Side-chain substitutions in a nanobody against a DUF4280 domain

A phenylalanine stands out at this site on a bacterial DUF4280 domain-containing protein, offering an aromatic ring in a loop it shares with leucine and proline. Nearby strands present aliphatic and polar side chains. All structures here are computed models, and the binding outcomes are predictions drawn from them, not measurements.

Target sequence: MANYLTTTSTILCPHGGRANLLTSNTKVFANGSPILLASDIHTVIGCPFTLPNGKPSPCIRIEWSAGSTQTSANSRAPLLKNSIGKCYNAENAIQGVAIIANSQMKASAL

Starting nanobody: QVQLQESGGGLVQPGGSLRLSCAASGSTSSIIQMGWYRQVPGKERELVATITYNGITYFADSARGRFTISRGNAKNTVYLQMNNLKPEDTAVYYCWSVSYSSRGIITWGQGTQVTVSS

Numbering is sequential along each chain rather than by an antibody scheme. Substitutions are always in the binder, and each variant is built on and compared with the reference, the best design so far.

1. With I106L, affinity will probably stay put. The binder's Ile106, in CDR3, rests against target Lys86 and Ile94, whereas leucine only grazes Lys86 and Val97. Binder Ile56 also loses target His15. These lighter contacts carry no evident cost, and the starting design remains the reference.

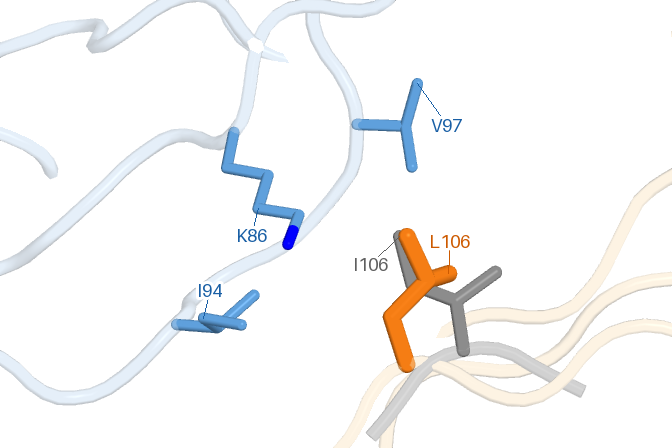
I106L beside target Lys86, Ile94 and Val97, with the old side chain gray, the new one orange and the target's residues blue. Only one of the repeated predictions is pictured each time, with dashes for its possible hydrogen bonds; some don't hold up in repeat predictions, and the text doesn't count them.

2. For T50S with Y53F, both in CDR2, the prediction is weakened binding. Binder Thr50 touches target Ile99, while Tyr53 lies against target Phe49 and Pro52 and hydrogen-bonds to the backbone of target Thr50 and Leu51. The variant cannot be placed reliably. Losing the tyrosine hydroxyl is a plausible cause, but the substitutions are not separated.

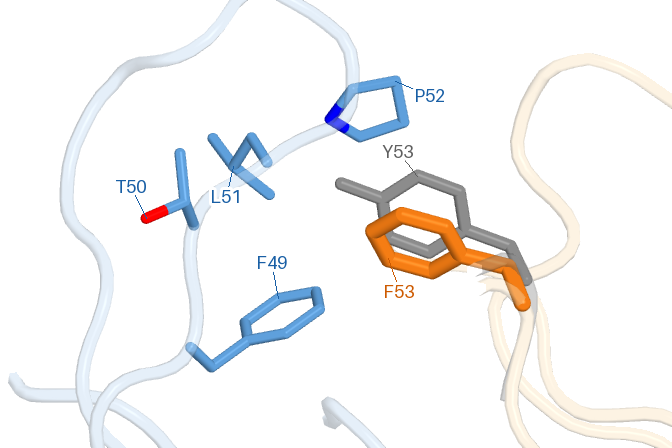
Y53F with target Phe49, Thr50, Leu51 and Pro52.

3. Evaluated alone, Y100F is predicted to hurt binding. This CDR3 tyrosine packs against target Leu51, Ala93 and Gln95, and the phenylalanine variant has no dependable placement. The hydroxyl is the only difference, which suggests that a wholly nonpolar ring suits this partly polar surface less well.

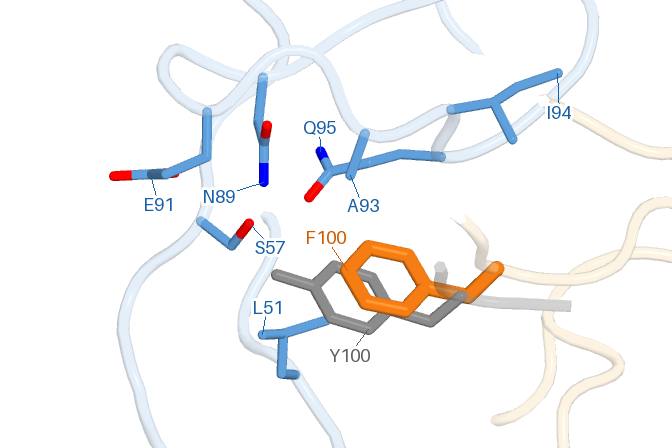
Y100F among target Leu51, Asn89, Ala93 and Gln95.

4. Following I32V and W96M, the modelled complex is more stable. Valine in CDR1 keeps isoleucine's contacts with target Phe49 and Gln95, and methionine in CDR3 keeps tryptophan's with target Val97. Binder Val98 trades target Ile94 for Val97. Smaller side chains may let the surfaces settle together, though neither substitution can be credited alone. Both enter the reference.

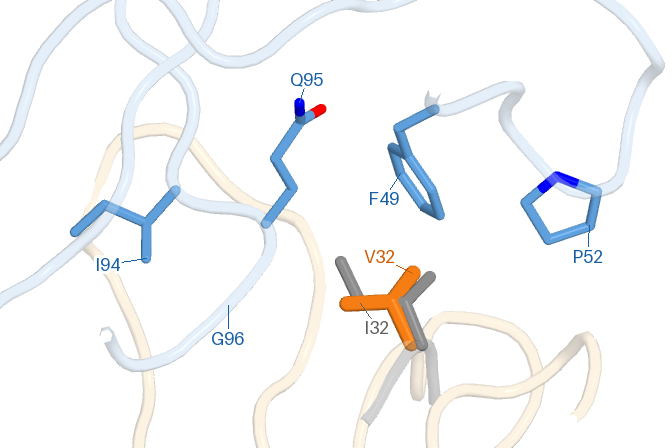
I32V beside target Phe49 and Gln95.

5. Judged against that reference, the Y58W variant has a firmer predicted hold. Tyrosine at this CDR2 position contacts target Ile99, and tryptophan reaches Ala101 as well. The broader ring probably covers more of this nonpolar patch, and it is carried forward.

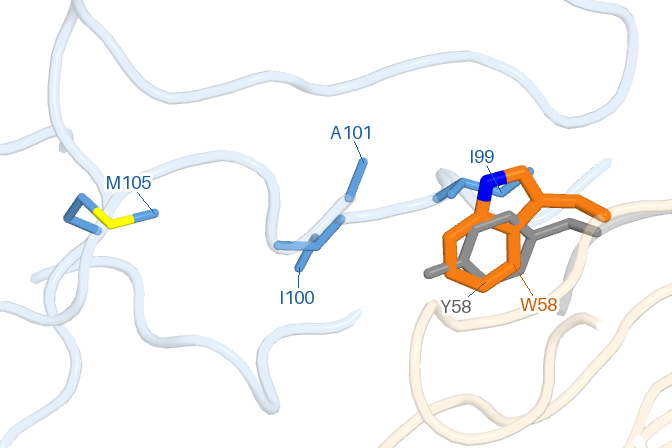
Y58W with target Ile99, Ile100, Ala101 and Met105.

6. Together, V98T and S102K in CDR3 make predicted binding weaker. Binder Val98 sits on target Gly96 and Val97, whereas threonine sits on Ile94 and Gly96. Ser102 only brushes target Asn92 and Ala93, while lysine packs against Ala93, and binder Trp58 gains target Met105. A hydroxyl in nonpolar surroundings could be costly, but the added charge may also contribute.

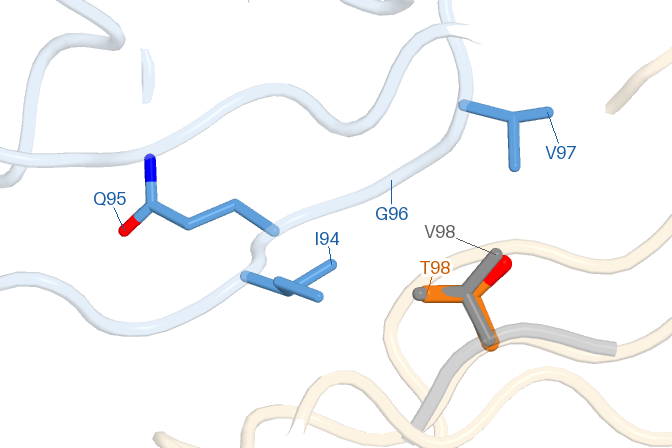
V98T against target Ile94, Gln95, Gly96 and Val97.

7. With Q33A, affinity will probably fall sharply. Gln33, in CDR1, lies against target Pro14 and hydrogen-bonds to the backbone of target Val97. Alanine has neither the reach nor the amide for this, which likely explains why the variant finds no convincing pose.

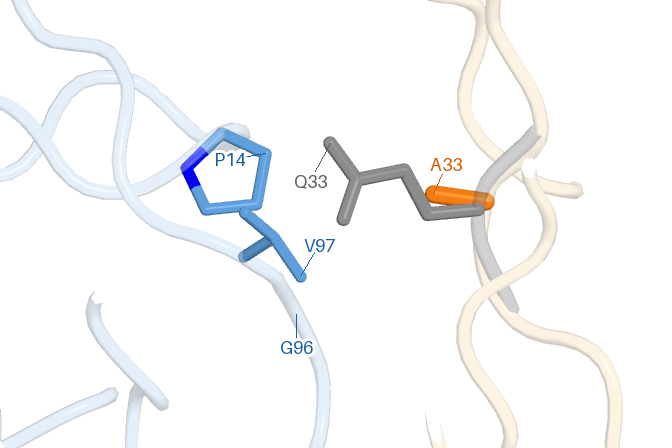
Q33A, laid onto the earlier design's pose, with target Pro14, Gly96 and Val97.

8. For S102L, the prediction is essentially unchanged binding. Leucine replaces serine's glancing contacts with packing against target Ala93. Covering so small a side chain apparently adds little, and the reference stands.

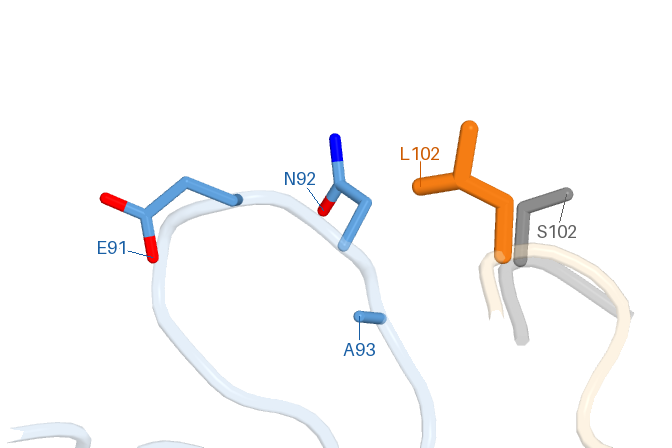
S102L near target Glu91, Asn92 and Ala93.

9. Evaluated together, Y100I and S101Y neither help nor hurt predicted binding. In the current reference, Tyr100 adds a hydrogen bond with target Asn89 to its packing, whereas isoleucine touches only target Ile94. Ser101's backbone bond to Ile94 disappears, and the new tyrosine has no lasting partner. Binder Tyr53 loses its hydrogen bonds, binder Gln33 and Asn54 gain target Gly96 and Phe49 respectively, and binder Arg103 nears the like-charged target Arg61. These contacts do not readily explain the tie, but Tyr100 is evidently replaceable in some settings. The pair is not kept.

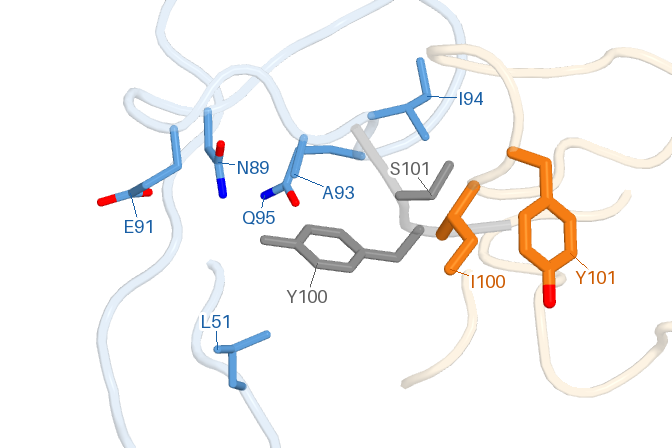
Y100I and S101Y with target Leu51, Asn89, Ala93, Ile94 and Gln95.

10. Following T52S and Y100F, the modelled complex is far less stable. Serine removes a methyl group from binder Thr52, which packs against target Pro14 and His15 from CDR2, and phenylalanine cannot make Tyr100's bond to target Asn89. No reliable pose emerges. Y100F was already unfavorable alone, so the share due to T52S is uncertain.

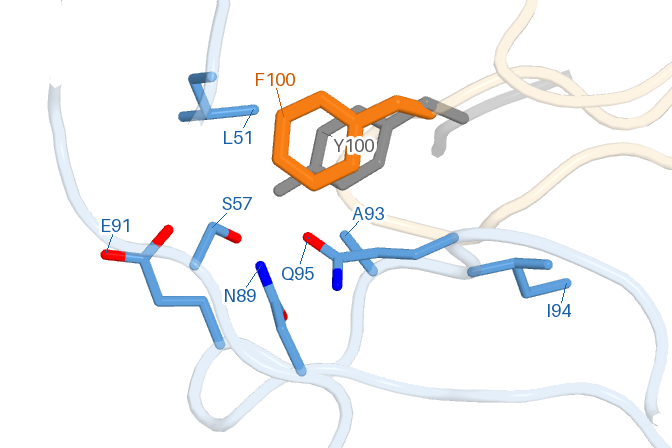
Y100F with target Leu51, Asn89, Ala93 and Gln95.

11. Relative to the reference, the variant with V32I and I106S has a much looser predicted hold. The restored isoleucine still meets target Phe49 and Gln95, but serine gives up Ile106's contacts with target Lys86 and Val97. The binder shifts, with Val98 gaining target Ile94 and CDR2 losing target His15 and Ala101. Since leucine was tolerated at 106, lost hydrophobic bulk is a reasonable suspect, although V32I may share the cost.

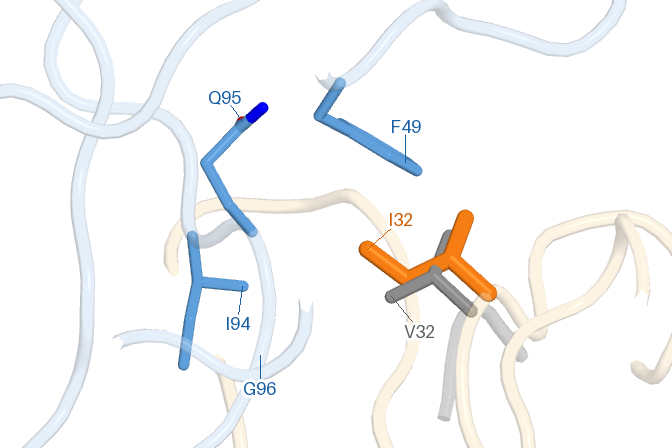
V32I beside target Phe49 and Gln95.

12. T50A with V98T makes predicted binding far weaker. Binder Thr50 by now only skims target Ile99, while Val98 covers target Gly96 and Val97. The variant's placement is unresolved. Both positions have appeared in earlier unfavorable pairs, but neither has been changed alone, so the cause remains open.

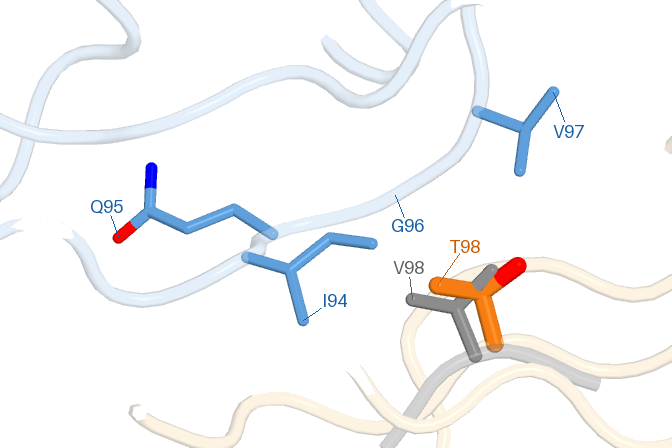
V98T with target Ile94, Gln95, Gly96 and Val97.

13. With Y53G, affinity will probably drop steeply. Glycine makes no persistent contact, giving up both the packing against target Phe49 and Pro52 and the hydrogen bonds to that loop's backbone. Tyr53 thus appears to anchor CDR2, although glycine's flexibility could add to the loss.

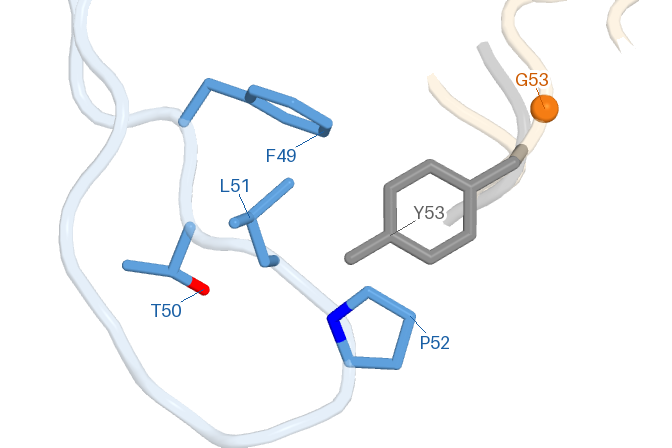
Y53G opposite target Phe49, Thr50, Leu51 and Pro52.

14. For S102Y, the prediction is improved binding. Where serine made only marginal contact, the ring lies against target Asn92. Binder Val98 exchanges target Val97 for Ile94 and Gln95, binder Arg103 approaches target Arg61, and CDR2 contacts with target His15 and Ala101 are lost. A flat ring may cover the asparagine in a way that leucine did not. This variant becomes the reference.

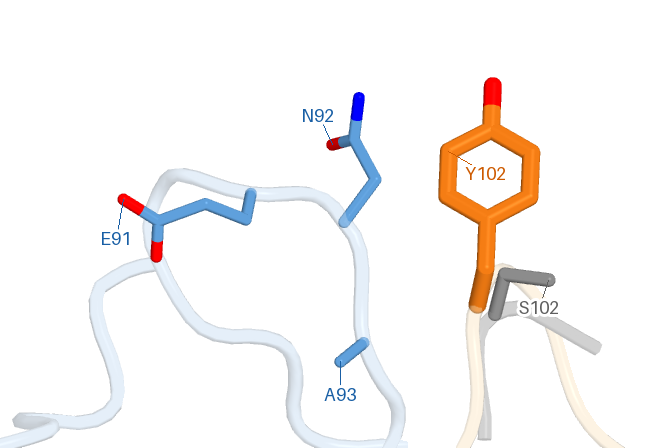
S102Y beside target Glu91, Asn92 and Ala93.

15. G55N is predicted neither to help nor to hurt binding. Neither glycine nor asparagine engages the target from this CDR2 position, which fits the outcome, although binder Thr52 loses target Pro14. Glycine is retained.

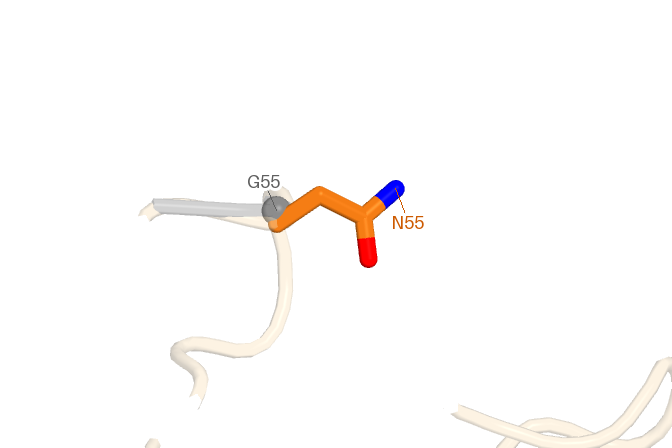
G55N, with no target residue close enough to be drawn.

16. Following Y53E, the modelled complex is less stable. Tyr53 now contacts target Phe49, Leu51 and Pro52, but glutamate keeps only Phe49 and forms no backbone hydrogen bonds. Its carboxylate cannot donate to backbone carbonyls and probably suits this nonpolar loop poorly. Binder Ile106 also loses target Lys86.

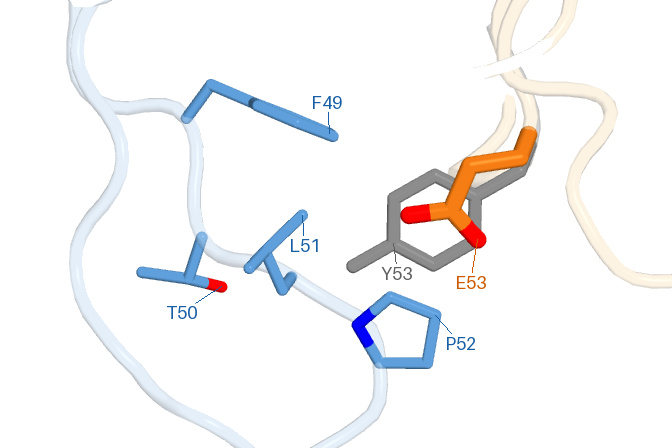
Y53E with target Phe49, Thr50, Leu51 and Pro52.

17. Judged against the reference, the W58L variant has a looser predicted hold. Leucine keeps target Ile99 and adds Pro14, while binder Thr52 regains target His15 and Ile106 loses target Lys86. The contacts alone do not explain the decline, but together with Y58W it suggests that a broad aromatic face matters here.

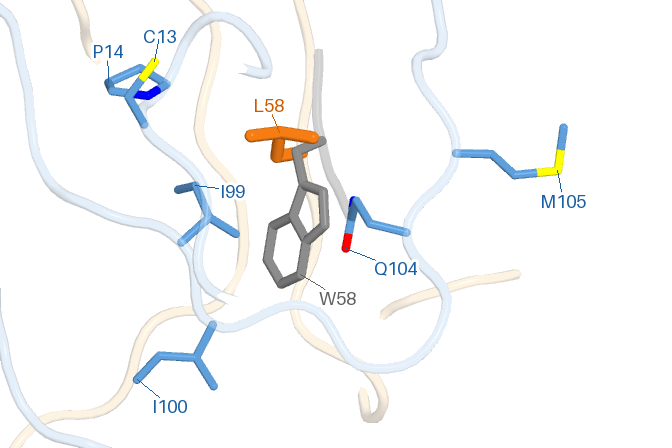
W58L near target Pro14, Ile99 and Met105.

18. Y102F makes predicted binding no different. Phenylalanine rests on target Asn92 as tyrosine does, which suggests that the ring supplies the benefit and the hydroxyl is dispensable. Binder Ile106 again loses target Lys86, here without apparent penalty. Tyrosine stays in the reference.

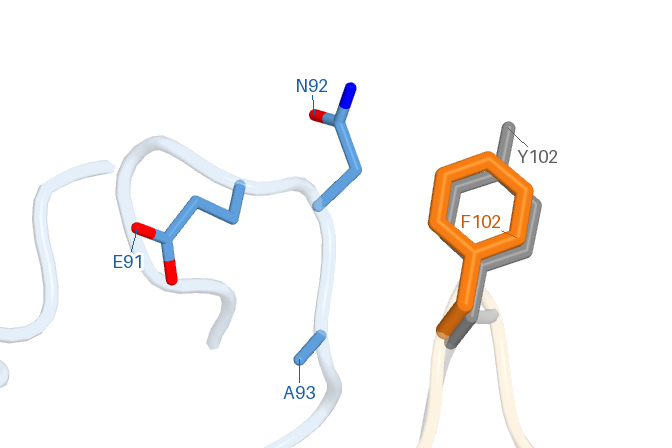
Y102F beside target Glu91, Asn92 and Ala93.

19. With Y53W, affinity will probably hold steady. Tryptophan covers target Phe49, Leu51 and Pro52 and keeps the backbone bond to target Thr50, though not that to Leu51. Binder Thr52 gains target His15, and Ile106 loses target Lys86. An aromatic ring bearing a hydrogen-bond donor seems sufficient, but the substitution is not adopted.

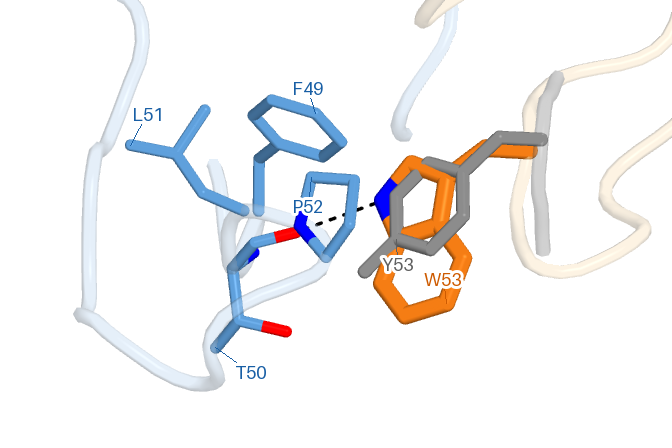
Y53W against target Phe49, Thr50, Leu51 and Pro52.

The best design overall is variant 14, which carries I32V, Y58W, W96M and S102Y. It is predicted to bind far better than the starting nanobody, and its interface is modelled with confidence.

Final sequence: QVQLQESGGGLVQPGGSLRLSCAASGSTSSIVQMGWYRQVPGKERELVATITYNGITWFADSARGRFTISRGNAKNTVYLQMNNLKPEDTAVYYCMSVSYSYRGIITWGQGTQVTVSS

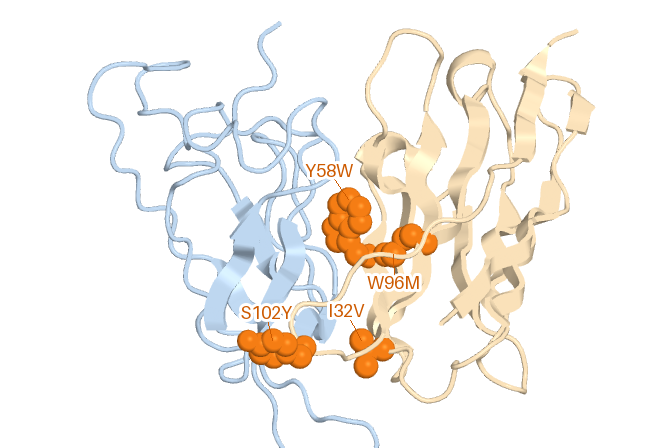
The whole final complex, with the target pale blue, the binder pale orange and the side chains that differ from the start as orange spheres.

The predictions favor a binder that combines aromatic packing with hydrogen bonds to the target's backbone. Binder position 53 is best served by tyrosine or tryptophan against the target's Phe49 loop, and position 33 by glutamine reaching the backbone of target Val97. Tryptophan is preferred at binder position 58, over target Ile99, and tyrosine or phenylalanine at 102, on target Asn92. At 100, tyrosine is favored over phenylalanine, plausibly because it can bond to target Asn89.

Aliphatic side chains complete the favored surface: Val32 and Met96, supported only as a pair, Val98, and isoleucine or leucine at 106. In the final model, binder Ser101 and Arg103 also pair backbone to backbone with target Ile94 and Asn92, and Arg103 forms a salt bridge with target Glu63 despite lying near Arg61.

The predictions argue against alanine at binder position 33, glycine or glutamate at 53, leucine at 58 and phenylalanine at 100. Shortening the binder's Thr50 or Thr52, or making 98 or 106 polar, also looks risky, although that evidence comes only from paired substitutions.